Binder design against a ketopantoate reductase C-terminal domain-containing protein

The target was a ketopantoate reductase C-terminal domain-containing protein from Neobacillus.

Target sequence: MVITDDFYEMLLGKLVANAVINPLTAILSVENGQLIDNLFYFNVFQDLFEEIADILELNNRDAYFQQVVEICRKTEDNRSSMLKDIEAKRMTEVDAILGFVVGEAKKKKKQGPLTESFFHLLKGKEQNREGLN

Starting minibinder sequence: DRRERLLRKFEEIAKEVDEIIENNDDDEDKIRKLIKKMKELKKELEEFFHHHHHHDDDDDREFRLMKAFLAIMMSDVLDYLRRR

Predicted complex (target, then binder):
């Protein structure tokens, strides 16, 4: 009937990682490692993670958080796919990732001000590609 | 039945994506076939989802999550192909 618990946890883990890392790197124009190494960025990273974790009602938040941090460390010199899309003036996956989280917040009547703000910033960056102004 | 078939196809594709990336597989034809499978699955999920009511239903959350993750996998595979 349902996806196995292990597979579901894997999907959530990948979604959460992308929802925290990709918007921030694309907005800040930084490599993944900067989200951990710059203490001001790390504060936003933590705040965004906690907001998303609350909206999605994650169990065992510490495990998910450590997975996201580990991805940033292992890929510290990489630009995220969303940042690369913005740089290449391509459409991003923001609707699928942050749009999902915003949608879940609305259904559960939870507040997601960071998530909504970053969603709008990225939609704005998409609109400005190729001289749209 | 149709739901279970879509879930198994999704799991299979997710495993193929992980294998290509983990193994540094540079078989471009294999990667392009995988992209085609993902596009086909995206269409099947959209058709299945659209045959429900226009309201987003909480018991369909699993399919919305699968759709979001499929977009992530597509982005990862396209980025991988563009490096090649």
């Amino acid at each position: 009937m349902v996806i196995t618990d292990d597979f579901y946890e894997m999907l959530l883990g990948k979604l959460v990682a992308n929802a925290v890392i990709n918007p921030l790197t694309a907005i800040l124009s930084v490599e993944n490692g900067q989200l951990i190494d710059n203490l001001f960025y790390f504060n936003v990273f933590q705040d965004l993670f906690e907001e998303i974790a609350d909206i999605l009602e994650l169990n065992n938040r510490d495990a998910y958080f450590q997975q996201v941090v580990e991805i940033c460390r292992k890929t510290e010199d990489n630009r995220s796919s969303m940042l690369k899309d913005i740089e290449a003036k391509r459409m991003t996956e923001v609707d699928a990732i942050l749009g999902f989280v915003v949608g879940e917040a609305k259904k559960k009547k939870k507040q997601g001000p960071l998530t909504e703000s970053f969603f709008h910033l990225l939609k704005g960056k998409e609109q400005n590609r190729e001289g749209l102004n | 039945d149709r739901r279970e078939r879509l879930l198994r196809k999704f799991e299979e594709i997710a495993k193929e994506v992980d294998e290509i990336i983990e193994n540094n597989d540079d078989d471009e034809d294999k990667i392009r076939k995988l992209i085609k499978k993902m596009k086909e699955l995206k269409k099947e999920l959209e058709e299945f989802f659209h045959h429900h009511h226009h309201h987003d239903d909480d018991d369909d959350r699993e399919f919305r999550l699968m759709k979001a993750f499929l977009a992530i996998m597509m982005s990862d595979v396209l980025d991988y192909l563009r490096r090649r």

All structures and binding effects described here were predicted by computer, and none was measured.

1. D18→E, in the binder's first helix, left predicted binding about the same. The aspartate had formed a salt bridge with target K14. Glutamate carried the same charge on a side chain one carbon longer, but made no lasting contact with the target. Losing the bridge at no apparent cost suggested that it contributed little. The starting design remained the template, meaning the best design so far and the one on which the next replacement was made.

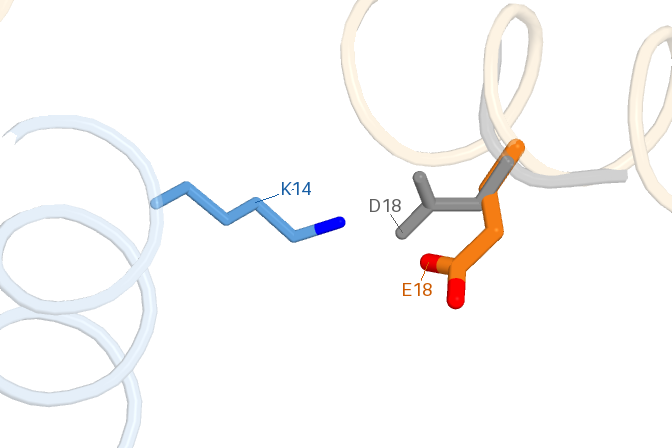
Binder D18→E beside target K14, with the old side chain in gray, the new one in orange and the target in blue. In every panel, a dashed line is a polar contact in that particular model; only those that persist from model to model count as bonds in the text.

2. With E11→I, also in the first helix, computed binding was essentially unchanged. The glutamate had rested against the aromatic ring of target F7, and isoleucine did the same. A hydrophobic side chain might seem the more natural partner for phenylalanine, but it picked up no further target residues, and the carbons of glutamate's side chain may already have served well enough. The template was kept.

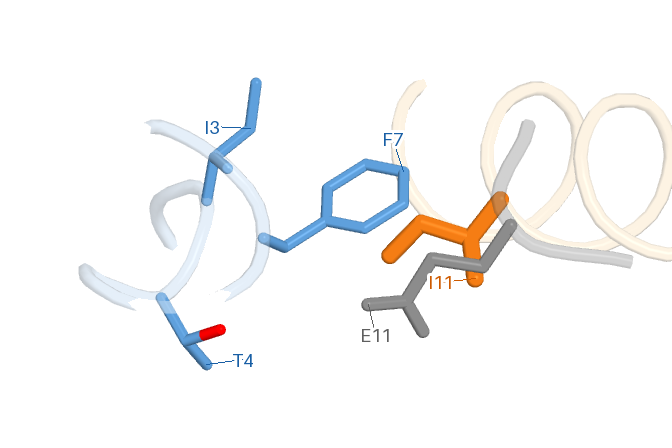
Binder E11→I with target I3, T4 and F7.

3. The variant R82→L was predicted to bind worse. Near the end of the binder's third helix, the arginine had made a salt bridge with target D85 and lain against target R90, despite their shared positive charge. Leucine, shorter and uncharged, held on to neither. A new contact between binder A71 and target E93 did not make up the difference. The arginine's interactions apparently outweighed any repulsion from R90, and it stayed in the template.

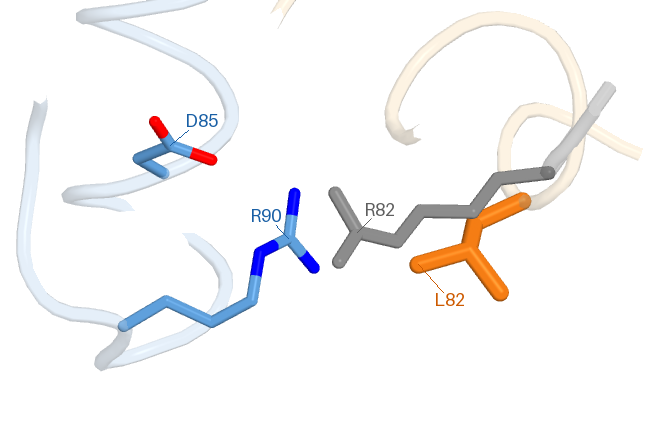
Binder R82→L with target D85 and R90.

4. D18→Q made no appreciable difference to predicted binding. The neutral amide gave up the salt bridge with target K14 and found no steady partner, while binder E11 gained a contact with target M1. Both glutamate and glutamine had now lost this bridge without a penalty, which supported the idea that it was dispensable. Ion pairs exposed to water often add little, because each charge is already well solvated. The replacement was not carried forward.

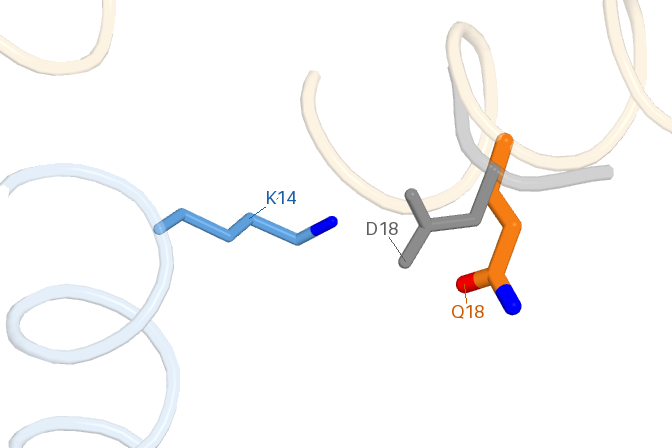
Binder D18→Q beside target K14.

5. Predicted binding was stronger with R61→F, in the third helix. The arginine had donated a hydrogen bond to target Y8 and formed a salt bridge with target E104, but it also sat close to the like charge of target K108. Phenylalanine gave up those polar interactions, packed against Y8 and E104, and reached target F100 as well. The likely explanation was that an aromatic ring suited the surface formed by Y8 and F100 better than a charged group did. Relief of the repulsion from K108 may also have helped, though this variant could not separate the effects. It became the new template.

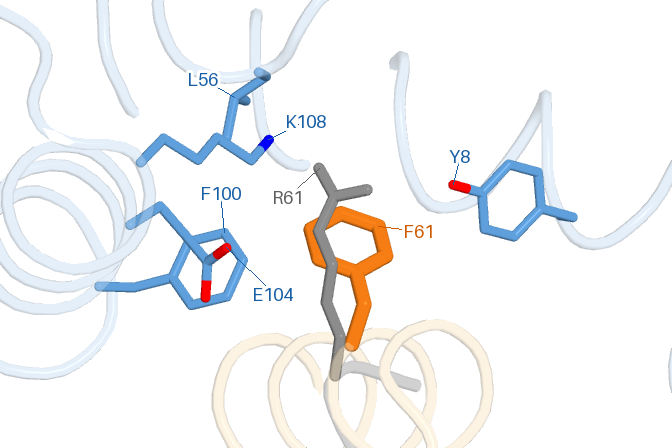
Binder R61→F with target Y8, L56, F100, E104 and K108.

6. Computed binding went down with F69→Q. From the middle of the third helix, the phenylalanine had packed against target L11 and K14, whereas glutamine only grazed these residues and L15. The changes spread further: binder A14 lost target F7, binder I72 lost target L15, and binder D79 lost target S81 and came near the like charge of target D85. Binder F61 did gain target L12. A flexible polar side chain was probably a poor substitute for a large ring on this hydrophobic surface, and the ring may have helped seat its neighbours too. F69 was retained.

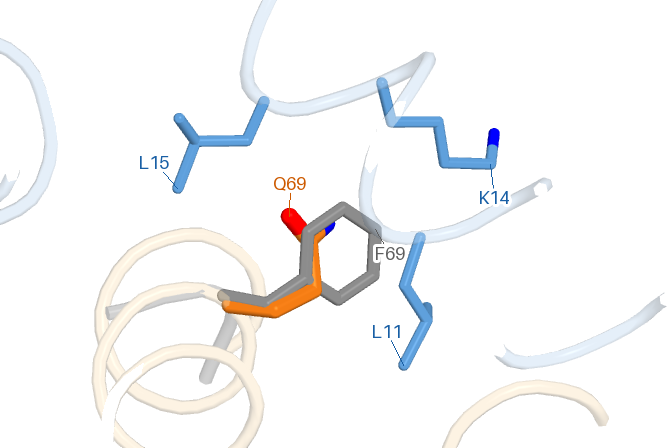
Binder F69→Q with target L11, K14 and L15.

7. S75→A neither raised nor lowered predicted binding noticeably. In the template, this third-helix serine touched target E93 and made a hydrogen bond to it. Alanine kept the contact but had no hydroxyl for the bond. That bond seemed to be worth little, or else its loss was offset by alanine's greater preference for a helix. The template stayed as it was.

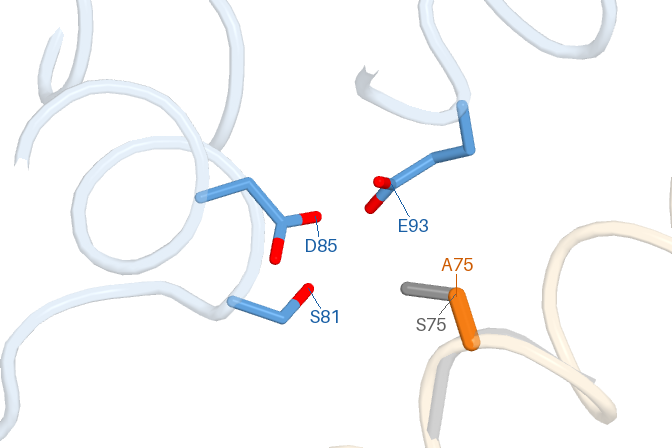
Binder S75→A with target S81, D85 and E93.

8. For N24→G, computed binding held steady. The position lay in a binder loop, and neither asparagine nor glycine made a persistent contact with the target. Glycine allows the backbone more freedom, but any such effect here did not show up in the predicted interaction. The variant was set aside.

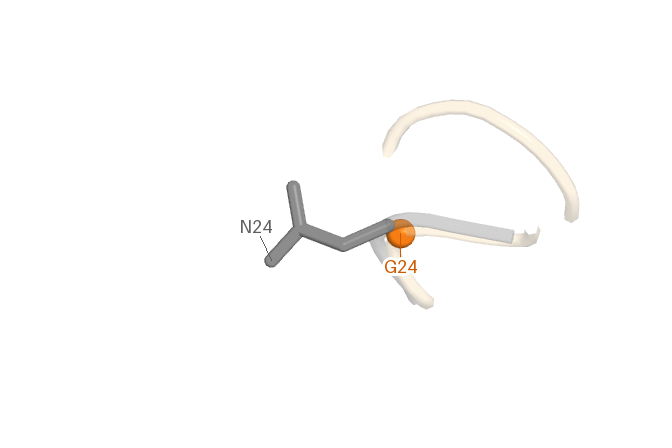
Binder N24→G, with no target residue near enough to be drawn.

9. D79→S was predicted to destabilize the complex. The aspartate, late in the third helix, had packed against target S81 and formed a salt bridge with target K84. The small, neutral serine merely brushed K84. The bridge from binder R82 to target D85 also disappeared, as did the contact of binder A14 with target F7. Binder D76 gained a hydrogen bond to target S81, but was now close to the like charge of target E93. The pattern suggested that D79 and R82 worked together to hold this end of the helix against the opposite charges of K84 and D85. D79 remained in place.

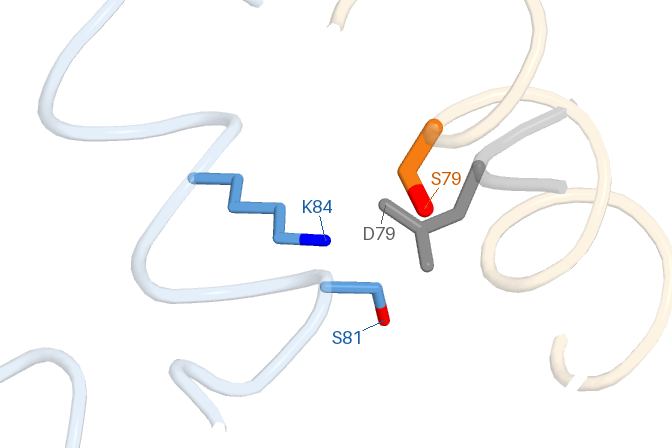
Binder D79→S with target S81 and K84.

10. The variant L7→A was predicted to bind better. In the first helix, leucine had leaned on target I3, while the smaller alanine touched target V2 instead. Other contacts appeared around it: binder E62 formed a hydrogen bond to the backbone of target V2, binder F63 packed against the same valine, and binder L65 gained contact with target L11. Removing bulk probably gave the target's N-terminal loop room to settle against the third helix. On that reading, the benefit came largely through residues other than the one replaced. This variant, carrying R61→F/L7→A, became the template.

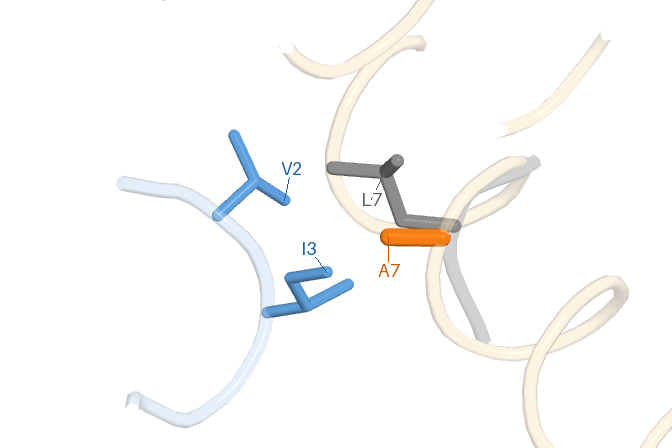
Binder L7→A with target V2 and I3.

11. H53→N left computed binding much as it was. Neither the histidine nor the asparagine at this binder loop position engaged the target in a sustained way. A contact appeared elsewhere, between binder E4 and target V2, but brought no detectable benefit. The template did not change.

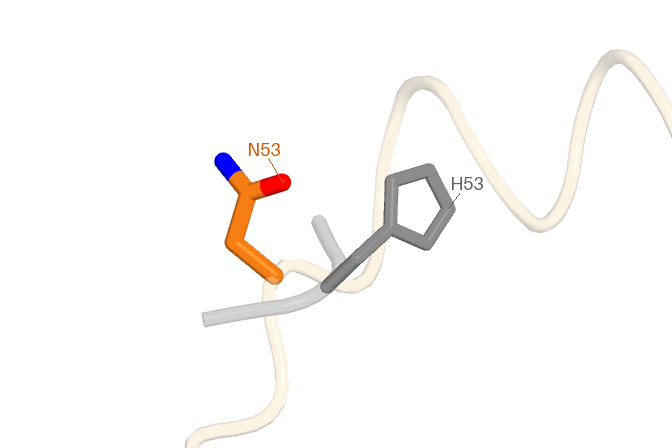
Binder H53→N, with no target residue close enough to be shown.

12. Predicted binding was weaker with M73→D. The methionine, in the third helix, had no steady target contact. Aspartate came just within reach of target K14 without forming a salt bridge, and binder M66 lost its contact with target I3. These contacts did not clearly explain the result. Aspartate is a poor helix former, and it may have disturbed the helix or the binder's own packing next to the interface residue I72. The methionine was kept.

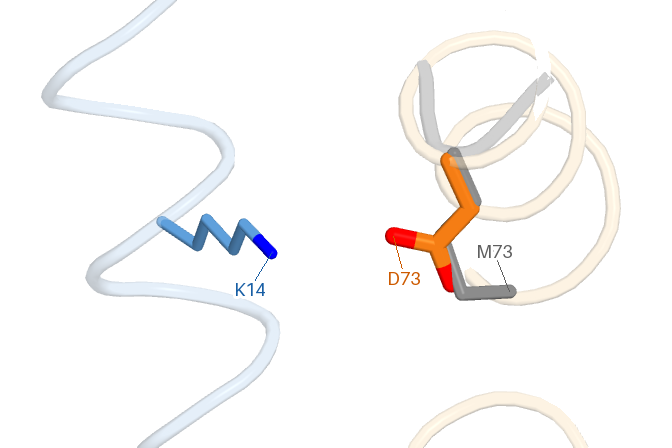
Binder M73→D beside target K14.

13. With R83→Q, near the binder's C-terminus, the complex was predicted to be about as stable as before. The arginine had been close to the like charge of target K84, and the neutral glutamine made only marginal contact with that lysine. Binder M66 again lost target I3, so that loss alone did not necessarily lower computed binding. Removing the positive charge gave no net gain, perhaps because flexible side chains at the edge of an interface can easily avoid each other. The replacement was not adopted.

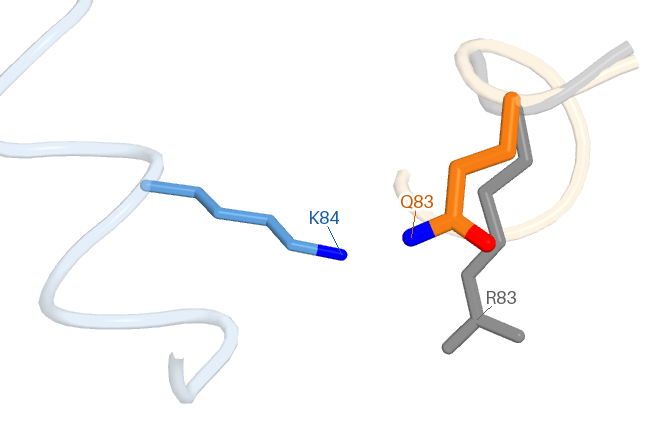
Binder R83→Q beside target K84.

14. R82→K made computed binding go down. Lysine preserved the positive charge, yet kept neither the salt bridge with target D85 nor the packing against target R90. Binder D79 also lost its bridge to target K84 and came near the like charge of D85, and binder M66 lost target I3. New contacts of binder R3 with target V2 and binder F61 with target L56 did not compensate. Taken with the leucine variant, this implied that the site depended on arginine's reach and its flat guanidinium group, which can pair with a carboxylate and stack against another arginine. R82 was retained.

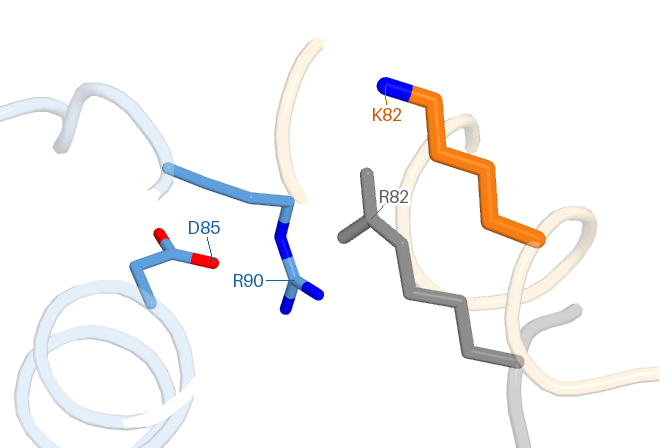
Binder R82→K with target D85 and R90.

15. A68→G was predicted to bind worse. The alanine's methyl group, in the middle of the third helix, had packed against target F100. Glycine lost that contact and came only faintly into touch with target A96. Removing the methyl probably left a gap at the hydrophobic surface, and glycine also tends to loosen a helix, so either effect could have contributed. The template kept its alanine.

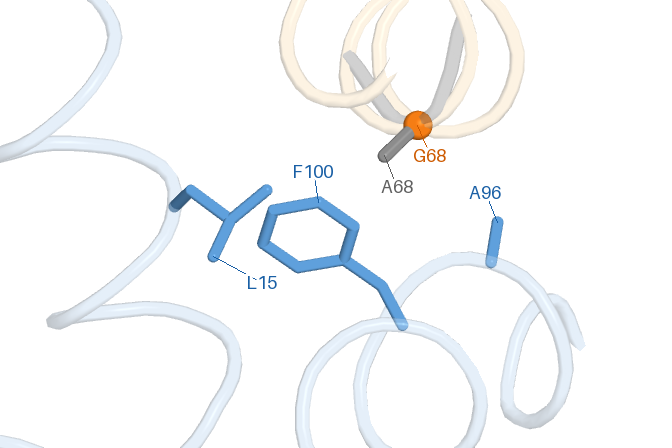
Binder A68→G with target L15, A96 and F100.

16. Predicted binding was little affected by E11→Q. Glutamate in the template lay against target I3 and F7, and the similarly shaped glutamine kept both contacts, while binder F61 picked up target L56. As with isoleucine earlier, removing the charge made no real difference, suggesting that this position simply supplied some surface for packing. The template was unchanged.

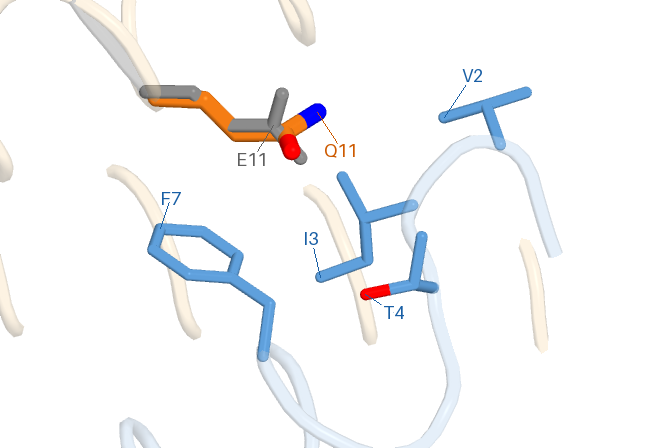
Binder E11→Q with target V2, I3, T4 and F7.

The best design overall was variant 10, which combined R61→F/L7→A and was predicted to bind far better than the starting design, with a confidently modelled interface.

Final sequence: DRRERLARKFEEIAKEVDEIIENNDDDEDKIRKLIKKMKELKKELEEFFHHHHHHDDDDDFEFRLMKAFLAIMMSDVLDYLRRR

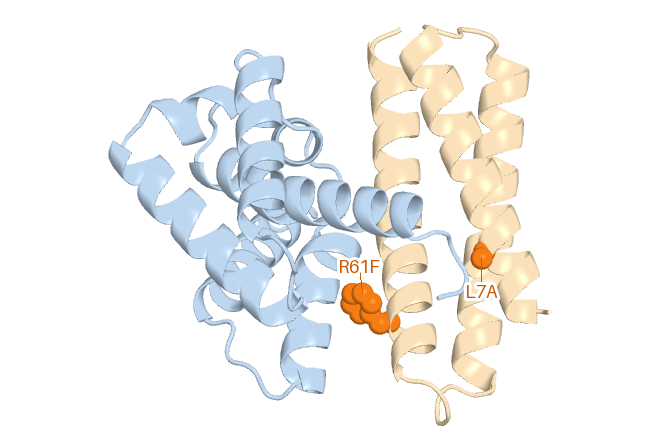
The final complex, with the target in pale blue, the binder in pale orange and the side chains that differ from the start as orange spheres.

The predictions favored a binder whose third helix laid nonpolar side chains along target Y8, L11, L12, L15, I97 and F100. They preferred an aromatic ring to arginine at binder position 61, phenylalanine to glutamine at 69, and alanine to glycine at 68. Binder L65 and I72 sat on the same surface, although neither was varied. In the first helix, a small side chain at position 7 was favored, apparently letting binder E62 and F63 engage the target's N-terminal loop. At the far end of the third helix, the predictions favored aspartate at 79 opposite target K84 and arginine specifically at 82 opposite target D85.

Binder positions 11, 18, 75 and 83, and loop positions 24 and 53, tolerated the replacements tried without a predicted gain. The changes to avoid, by these predictions, were glutamine or glycine in the hydrophobic centre of the interface, aspartate at 73, and anything that broke up the paired charges at 79 and 82, even a swap as conservative as arginine to lysine.